# Shaping an antibody against a RelE/ParE family toxin

Target, a type II toxin-antitoxin system RelE/ParE family toxin from Chloroflexota: MYQLKLTSRAQRQLDKLPAEDLGRIVAALQQLGGNPRPSGAKKLRGSIYRIRVGDWRIIYAVLDKDNLIIVGKIARRSKDTYDRMKDLF

Starting antibody Fv: VH: QVQLVQSGAEVKKPGASVKVSCKGSGYKSTAYQFHWVRQAPGQRLEWIGEIIPFNGNTRYNQKFKGRVTLTVDISASTAYMELSSLRSEDTAVYYCARSRVFNYEFDIWGQGTLVTVSS VL: DVVMTQSPLSLPVTPGEPASISCRSSQSLLTSLGKNFLNWYLQKPGQSPQLLIYGVSNRASGVPDRFSGSGSGTDFTLKISRVEAEDVGVYYCMQDKRYPLTFGQGTKVEIK

The predicted pose of the binder on its target:
């Protein structure tokens, strides 16, 4: 079971979610703790993955040696996330 | 104004159970989770477990070997810790604390609840 | 479990003098992304613990700048540049990298 942590950016984004989306996002994040690479996850680069929850994208790093998942971004879909991934963590 | 207020001290006999409450106020609870931590006399702080109020999901320190149950009443903003099969070594002050969901920085703590287990 | 070991366990200080508290972990708290998961708490006499430092070196809200944290991996330090009377109490390090979350034994700081 992996421990989850959010970056400050991801924490602020979680704080701003509409109430109707918060439940789905929290549930998806908890499921990553038991299955860090679910069937819908896309490997972006290195240890960094993306999952989709409705219109939301969650970008996270899986640190297997640390038994840890660090969530870097929670945002509605965007075309510009690829080139900024190194700044998320 | 943000605070966690716990239920009062308890005196119990070995083998009994205790249920401690922790009511949060002054903040929006949707982005927070509860933790429980105890401190036996002269001992270090010991993490008991956590609960996410939104879905009731828990994680426990294995040291308590299934004797602890954490629950939450979302409508009352109140978390509960029940510890069963009490032993004298369970005599401690029990604290609740909060953190952001998936964060483990305990920024607000309850005042503590002394649980004394004696024959 | 990750074992956290503090030294010294008792630290008498003269007001105005610096204080330094060591915390060592049995496993590295450093991740491959360069972050360490180590926090410090202060428990003043008769009070609940209060968050002092998080993420090794970040002061919690309201914490004076005489408190600073440093370190990486398995070796961490809390420093108080000039101890004041209100700083007495027991200081605990805590790791939040792995379950179960674990605390050090505590360092009792007192005025001599």
């Amino acid at each position: 079971m992996y421990q989850l942590k959010l970056t400050s950016r991801a924490q602020r984004q979680l704080d701003k979610l509409p109430a109707e989306d918060l439940g789905r996002i929290v549930a998806a994040l908890q499921q990553l703790g038991g299955n860090p690479r679910p069937s819908g996850a896309k490997k972006l680069r290195g240890s960094i993955y993306r999952i989709r929850v409705g219109d939301w994208r969650i970008i996270y790093a899986v640190l297997d040696k640390d038994n840890l998942i660090i969530v870097g971004k929670i945002a509605r879909r965007s075309k510009d996330t690829y080139d900024r991934m190194k700044d998320l963590f | 104004q943000v605070q966690l207020v716990q239920s009062g001290a308890e005196v119990k006999k070995p083998g009994a159970s205790v249920k401690v409450s922790c009511k949060g106020s002054g903040y929006k609870s949707t982005a927070y989770q509860f933790h429980w931590v105890r401190q036996a006399p002269g001992q270090r702080l010991e993490w008991i477990g956590e609960i996410i109020p939104f879905n009731g999901n828990t994680r426990y320190n294995q040291k308590f070997k299934g004797r602890v149950t954490l629950t939450v009443d979302i409508s009352a903003s109140t978390a509960y810790m029940e510890l069963s099969s009490l032993r004298s070594e369970d005599t401690a002050v029990y604290y609740c604390a909060r953190s952001r969901v998936f964060n483990y920085e305990f920024d607000i703590w309850g005042q503590g609840t002394l649980v004394t287990v004696s024959s | 479990d990750v074992v956290m070991t503090q030294s010294p366990l008792s630290l008498p200080v003269t007001p105005g003098e610096p204080a330094s508290i060591s915390c060592r972990s049995s496993q590295s708290l450093l991740t491959s992304l360069g972050k360490n998961f180590l926090n410090w708490y202060l428990q003043k006499p008769g009070q609940s613990p209060q968050l002092l430092i998080y993420g090794v070196s970040n002061r919690a809200s309201g914490v004076p700048d005489r408190f600073s944290g440093s370190g990486s991996g398995t070796d961490f330090t809390l420093k108080i540049s000039r101890v004041e009377a209100e700083d007495v109490g027991v200081y605990y390090c805590m790791q939040d990298k792995r379950y179960p979350l674990t605390f050090g034994q505590g360092t009792k700081v007192e005025i001599k």

The site spans the target's helices and strands, mixing hydrophobic residues such as L4, L6, V26 and L63 with polar ones such as K5, D15, Q30 and D66. The heavy chain faces the helices and first strand, while the light chain meets that strand and the region around D66. Numbering runs sequentially along each chain.

All structures and binding effects here are computed, not measured. Each trial alters the incumbent, the best design so far, and is compared with it.

## The rim and the hydrophobic patch

Trial 1. What comes of heavy-chain A31L and N57V with light-chain S32E and R98K? In that order, the old residues graze target D15 and hydrogen-bond to target Q30, to D66, and to both Q3 and K65.

Prediction: The design ranks higher and becomes the incumbent. Heavy-chain L31 and V57 rest against target D15 and Q30. Light-chain E32 keeps the backbone bond to target D66 and adds packing on L63 and K65, while light-chain K98 loses the arginine's bonds. Added packing may outweigh the lost bonds and the like charge beside target D66.

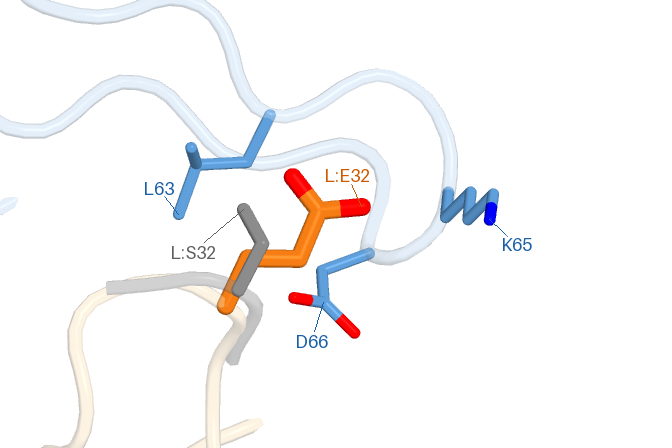
Light-chain S32E is shown with the old side chain gray, the new one orange, and target L63, K65 and D66 blue. Only one of the repeated predictions is pictured each time, with dashes for its possible hydrogen bonds; some don't hold up in repeat predictions, and the text doesn't count them.

Trial 2. What happens with heavy-chain F102S and light-chain E32F? The phenylalanine lies among target L4, L6, V26, L29 and Q30, and the glutamate beside L63, K65 and D66.

Prediction: Predicted affinity decreases sharply, and both changes are dropped. No reliable pose emerges. Serine probably cannot cover the hydrophobic patch, though the light-chain change may contribute.

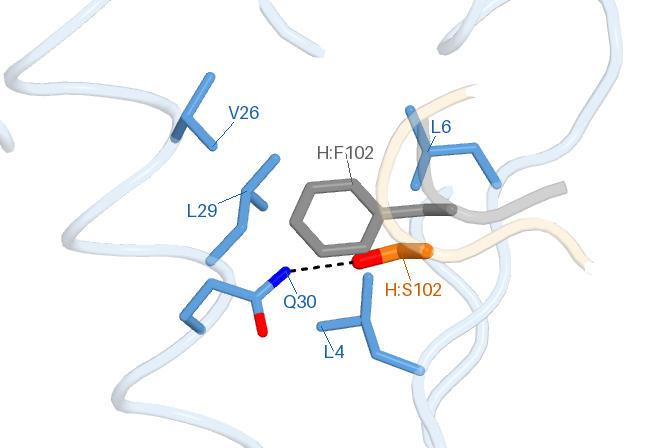
Heavy-chain F102S is shown with target L4, L6, V26, L29 and Q30.

Trial 3. How do heavy-chain L31V and N55R fare? The leucine touches target D15, and the asparagine hydrogen-bonds to target Q30.

Prediction: The ranking is about level, so the incumbent stays. Valine meets target L22 instead, and arginine only brushes A27, Q30 and Q31. The asparagine's bond seems dispensable.

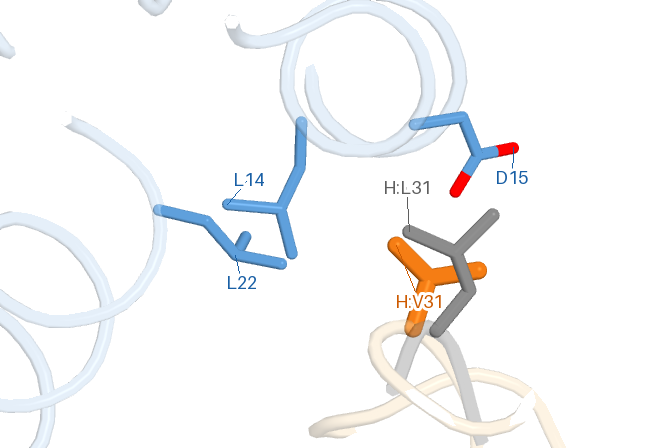
Heavy-chain L31V appears beside target L14, D15 and L22.

Trial 4. What about heavy-chain N55G with light-chain T31L? The asparagine bonds to target Q30, while the threonine skims target L63, D66 and L68.

Prediction: Predicted binding is essentially unchanged, and neither change is kept. Glycine makes no lasting contact, while leucine packs against target L63, D66, L68 and I70. The effects may be small or may cancel.

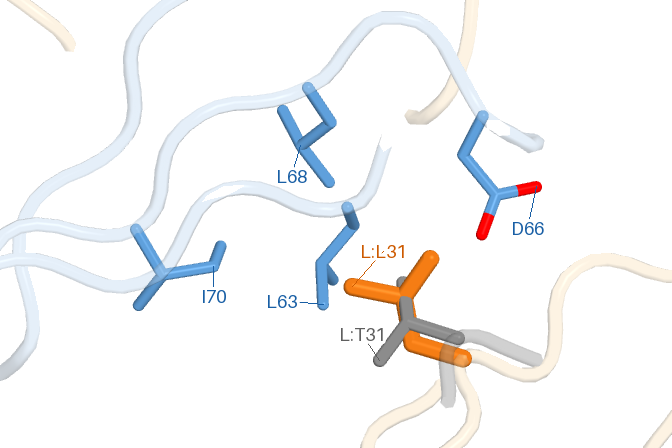
Light-chain T31L is drawn with target L63, D66, L68 and I70.

## Heavy-chain CDR3 and its neighbours

Trial 5. What follows from heavy-chain R100Y and light-chain Y99L? The arginine touches target Q11 and forms a salt bridge with D15; the light-chain tyrosine rests on target Q3.

Prediction: Predicted affinity increases, and both changes carry forward. Heavy-chain Y100 lies against target L6, Q11, L14 and D15, hydrogen-bonding to D15 and the Q11 backbone. Heavy-chain N103 gains a bond to the target L6 backbone, and light-chain L99 still meets target Q3. Tyrosine plausibly suits this mixed surface because its ring covers leucines while its hydroxyl serves polar partners, although its effect is not isolated.

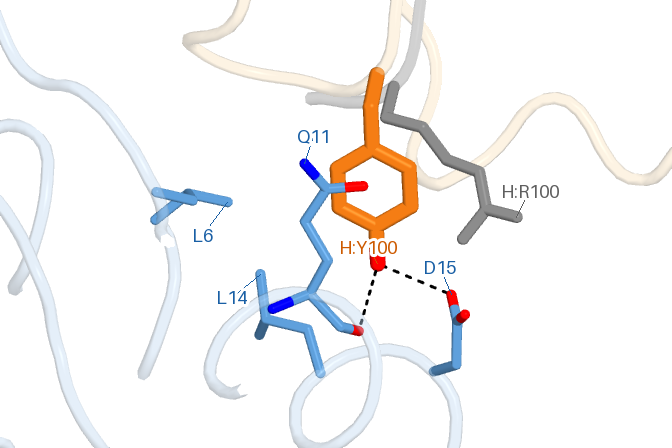
Heavy-chain R100Y is shown with target L6, Q11, L14 and D15.

Trial 6. What do heavy-chain I52Y, R59T and F102L do alongside light-chain F37D? Heavy-chain I52 grazes target Q30, R59 grazes target M1 to Q3, and F102 contacts target L4, L6, L29 and Q30. Light-chain F37 rests on target K5.

Prediction: This design is expected to be a much weaker binder and is set aside. Tyrosine reaches target V26 and aspartate forms a salt bridge with K5, but threonine has no stable contact and leucine retains only L6 and L29. Thinner coverage of the patch may outweigh the gains.

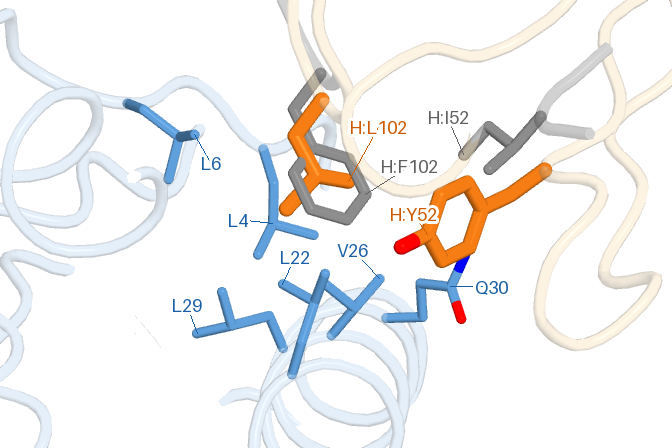
Heavy-chain F102L and I52Y appear with target L4, L6, L22, V26, L29 and Q30.

Trial 7. Where do heavy-chain V57S and V101L lead? The first valine lightly touches target Q30, the second L6 and L14.

Prediction: The design ranks about the same, leaving the incumbent in place. Serine hydrogen-bonds to target Q30, leucine only skims L6 and V26, and heavy-chain L31 loses its packing on target L14. A bond to target Q30 again seems to matter little.

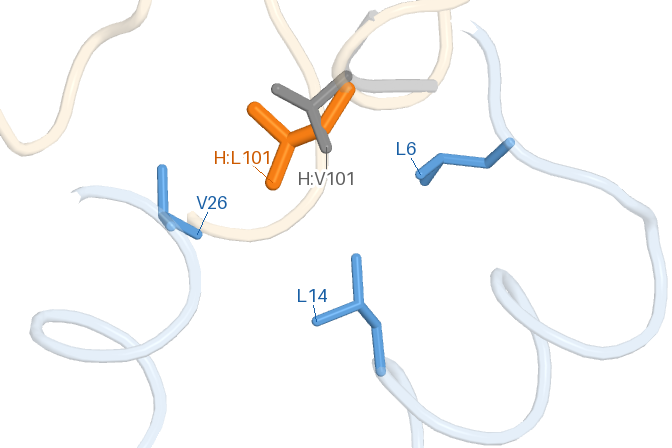
Heavy-chain V101L is drawn near target L6, L14 and V26.

Trial 8. What is the effect of heavy-chain F102K with light-chain L30Y? The phenylalanine occupies the hydrophobic patch, and the leucine just reaches target D66.

Prediction: Predicted binding is far weaker, and the incumbent stands. The complex cannot be placed with confidence. A likely cause is the cost of burying lysine's charge among leucines.

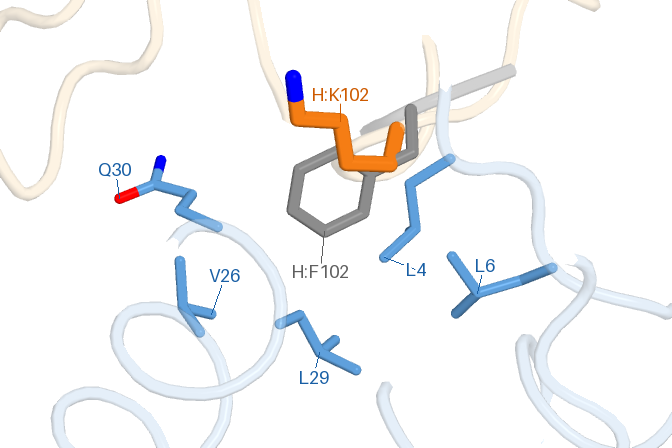
Heavy-chain F102K is shown with target L4, L6, V26, L29 and Q30.

Trial 9. How do heavy-chain N55A, F102T and N103L combine with light-chain K97H? The heavy-chain residues engage target Q30, the patch and the L6 backbone, respectively. The lysine touches target L68 and forms a salt bridge with D66.

Prediction: The variant ranks far lower and is discarded. Its pose is too uncertain to assign contacts. Removing the ring and several polar partners together probably takes away too much support.

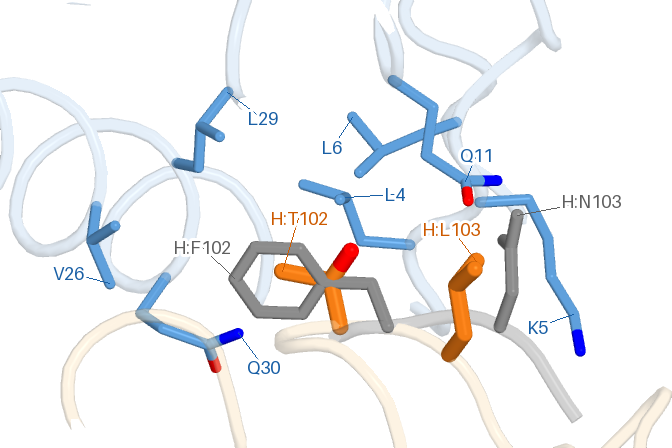
Heavy-chain F102T and N103L appear with target residues including L4, L6, Q11 and L29.

## The first helix and the strand face

Trial 10. What results from heavy-chain L31I with light-chain L30F, E32D and D96T? Heavy-chain L31 contacts target L14 and L22. The light-chain residues respectively graze target D66, touch L63 and form a salt bridge with K5.

Prediction: Predicted affinity decreases, so nothing is kept. Isoleucine meets target D15 and L22, while light-chain F30 and D32 only brush target D66. Threonine keeps a backbone bond to target K5 without the salt bridge, and heavy-chain N103 trades its bond to target L6 for one to Q11. Lost charge pairing and packing may both contribute.

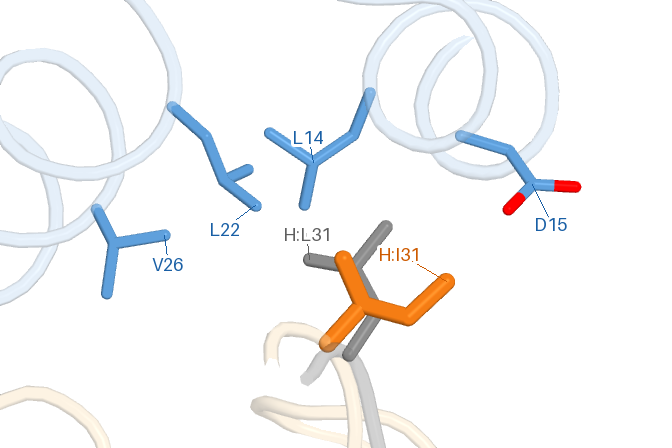
Heavy-chain L31I is drawn with target L14, D15, L22 and V26.

Trial 11. What if heavy-chain L31K, Y100N and F102R accompany light-chain F37W? The heavy-chain residues cover target L14 and L22, the Q11 to D15 surface and the patch; light-chain F37 lies on target K5.

Prediction: A much weaker binder is expected, and the incumbent remains. No dependable pose is found. Polar and charged replacements presumably match the target's leucines poorly.

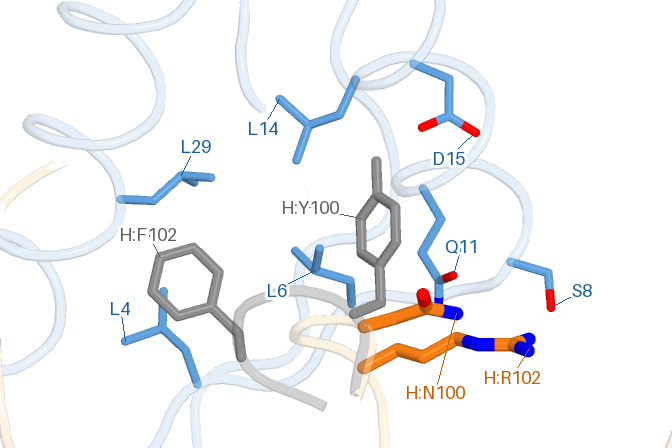
Heavy-chain F102R and Y100N, laid onto the incumbent's pose, appear with target L4, L6, S8, Q11, L14, D15 and L29.

Trial 12. How does the design respond to heavy-chain F54E and R59L with light-chain T31H and F37D? Heavy-chain F54 covers target G23 and V26, and R59 skims the target's N-terminus. Light-chain T31 touches target L63 and D66, and F37 touches target K5.

Prediction: It ranks far lower and is dropped. Glutamate stays against target G23 and V26, leucine makes no lasting contact, histidine shifts to L68, and aspartate pairs with K5. Heavy-chain N103 loses its bond to target L6. A salt bridge may not repay the cost of putting acids, which prefer water, where rings were packed.

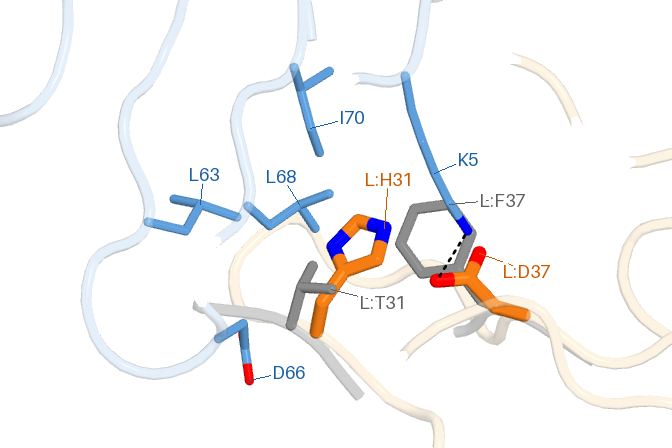
Light-chain T31H and F37D are shown with target K5, L63, D66, L68 and I70.

Trial 13. What do heavy-chain L31V and light-chain F37Y bring? The leucine rests on target L14 and L22, the phenylalanine on target K5.

Prediction: Predicted affinity holds roughly steady, and the incumbent is retained. Both replacements keep those contacts, which probably explains the tolerance. The bond from heavy-chain Y100 to target D15 and the salt bridge from light-chain D96 to target K5 disappear, suggesting that neither is essential.

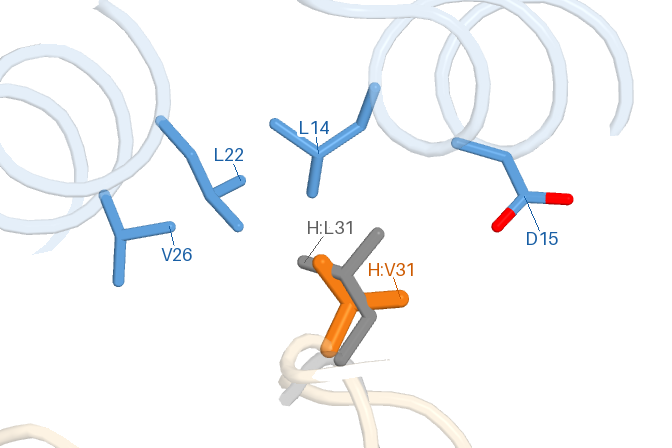
Heavy-chain L31V appears beside target L14, D15, L22 and V26.

Trial 14. What comes of heavy-chain R59M and Y100W with light-chain E32F and L99H? The arginine grazes the target's N-terminus, and the tyrosine spans target L6, Q11, L14 and D15. The light-chain residues touch target L63 and Q3.

Prediction: Predicted binding is much weaker, and none is adopted. Tryptophan keeps packing on target Q11 and D15 but loses L6, L14 and the tyrosine's hydrogen bonds. Methionine brushes target M1, phenylalanine meets S47 and L63, and histidine adds a backbone bond to Q3. The bulkier ring at heavy-chain 100 may fit poorly, though light-chain L33 also loses target L63.

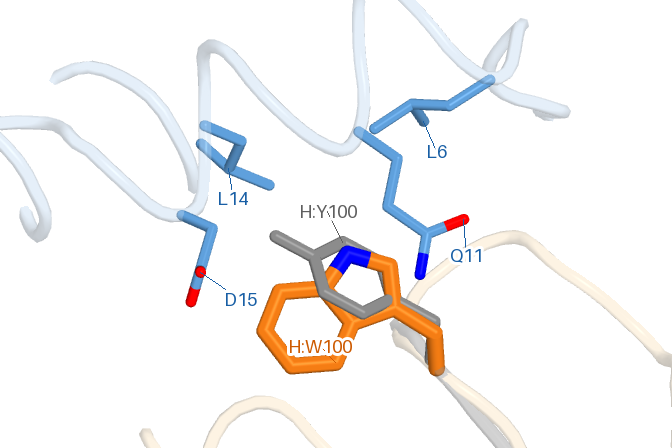
Heavy-chain Y100W is drawn with target L6, Q11, L14 and D15.

## The patch and its surrounding loops

Trial 15. How do heavy-chain F102L and light-chain L33I compare with the incumbent? The phenylalanine contacts target L4, L6, L29 and Q30; the light-chain leucine contacts target L63, I70 and F89.

Prediction: The pair ranks far lower and is not kept. Heavy-chain L102 holds only target L4 and L29, and isoleucine loses target F89. Both changes preserve hydrophobic character, so size and shape appear to matter too.

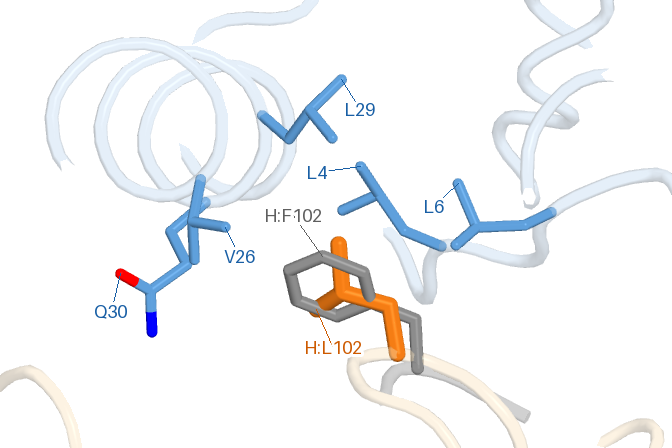
Heavy-chain F102L is shown with target L4, L6, V26, L29 and Q30.

Trial 16. What happens with heavy-chain I52L and Y104S? The isoleucine grazes target Q30, and the tyrosine lies against target K5.

Prediction: The design is expected to be a stronger binder and becomes the incumbent. Leucine only skims target V26 and Q30, and serine hardly reaches K5, so their own contacts do not explain the gain. Neighbouring loops may settle differently: heavy-chain V57 regains packing on target Q30, heavy-chain R59 bonds to the target Y2 backbone, and light-chain K97 makes a backbone bond to target Q3.

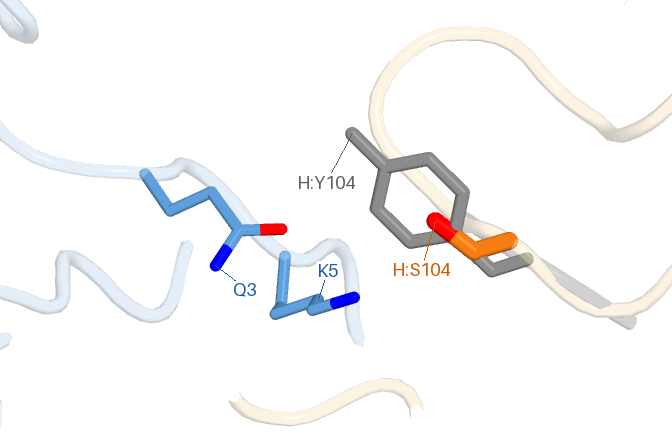
Heavy-chain Y104S appears beside target Q3 and K5.

Trial 17. What follows from heavy-chain L31Y, Y100F and F102E with light-chain K98H? The leucine touches target L14, D15 and L22, the tyrosine bonds to Q11 and D15, the phenylalanine covers the patch, and the lysine brushes Q3.

Prediction: Predicted affinity decreases steeply, and the incumbent stays. Heavy-chain Y31 meets target D15 and L22, heavy-chain F100 keeps its packing without the hydrogen bonds, and histidine still only brushes target Q3. Glutamate retains just target L4 and L6, and its charge among leucines is a likely major cost.

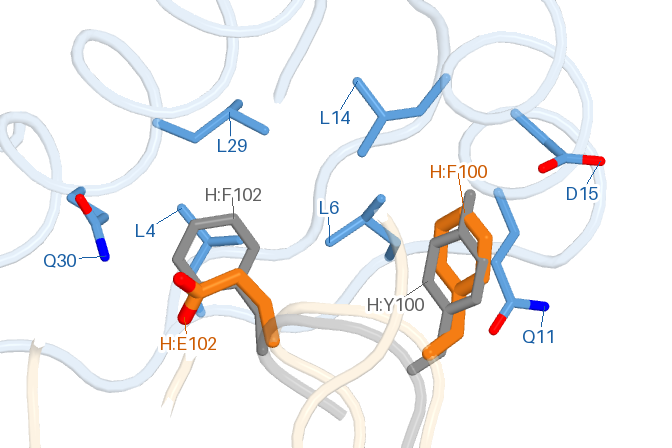
Heavy-chain Y100F and F102E are drawn with target L4, L6, Q11, L14, D15, L29 and Q30.

Trial 18. What if leucine and phenylalanine trade places through heavy-chain L52F and F102L? The leucine skims target V26 and Q30, while the phenylalanine spans target L4, L6, V26, L29 and Q30.

Prediction: Predicted binding is far weaker, and the swap is dropped. Heavy-chain F52 meets target V26, but heavy-chain F54 loses that contact, and heavy-chain L102 reaches only target L6 and L29. A nearby ring apparently cannot stand in for one within the patch, even with new hydrogen bonds to target Q3 elsewhere.

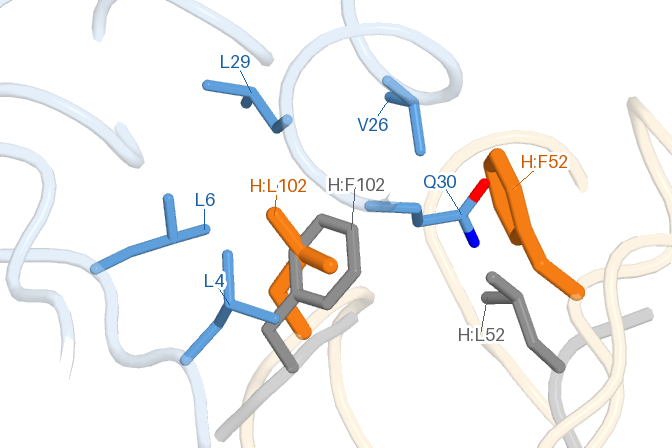
Heavy-chain F102L and L52F appear with target L4, L6, V26, L29 and Q30.

## The whole interface

The best design comes from trial 16. It carries heavy-chain A31L, I52L, N57V, R100Y and Y104S with light-chain S32E, R98K and Y99L. It ranks far higher than the start, and its interface is predicted with confidence.

Final sequence: VH: QVQLVQSGAEVKKPGASVKVSCKGSGYKSTLYQFHWVRQAPGQRLEWIGEILPFNGVTRYNQKFKGRVTLTVDISASTAYMELSSLRSEDTAVYYCARSYVFNSEFDIWGQGTLVTVSS VL: DVVMTQSPLSLPVTPGEPASISCRSSQSLLTELGKNFLNWYLQKPGQSPQLLIYGVSNRASGVPDRFSGSGSGTDFTLKISRVEAEDVGVYYCMQDKKLPLTFGQGTKVEIK

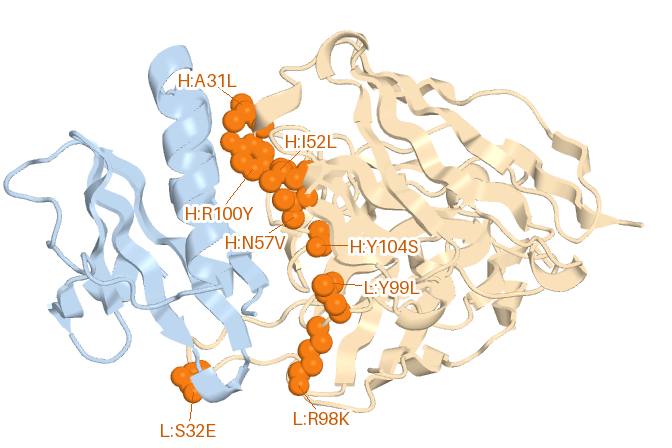
The final complex shows the target in pale blue and the binder in pale orange, with side chains that differ from the start as orange spheres.

What does this target want from a binder? Changes always come in groups here, so preferences at single positions are inferences. Most consistently, the predictions favor phenylalanine at heavy-chain 102, against target L4, L6, V26, L29 and Q30: every design replacing it ranks far lower. They also favor tyrosine at heavy-chain 100, combining packing and hydrogen bonds along the target's first helix. Around these, the favored design has an aliphatic residue at heavy-chain 31, where leucine or valine serves, heavy-chain F54 over target G23 and V26, and heavy-chain N103 bonded to the target L6 backbone. Heavy-chain 55 and 57 appear tolerant, and 104 can be small.

On the strand face, the predictions favor keeping light-chain L33 against target L63, I70 and F89, and phenylalanine or tyrosine at light-chain 37 beside target K5. Light-chain D96 and K97 supply opposite charges for target K5 and D66.

The predictions disfavor designs with smaller or charged residues at heavy-chain 102, tryptophan or asparagine at heavy-chain 100, or acids replacing the rings at heavy-chain 54 and light-chain 37, even where a new salt bridge forms.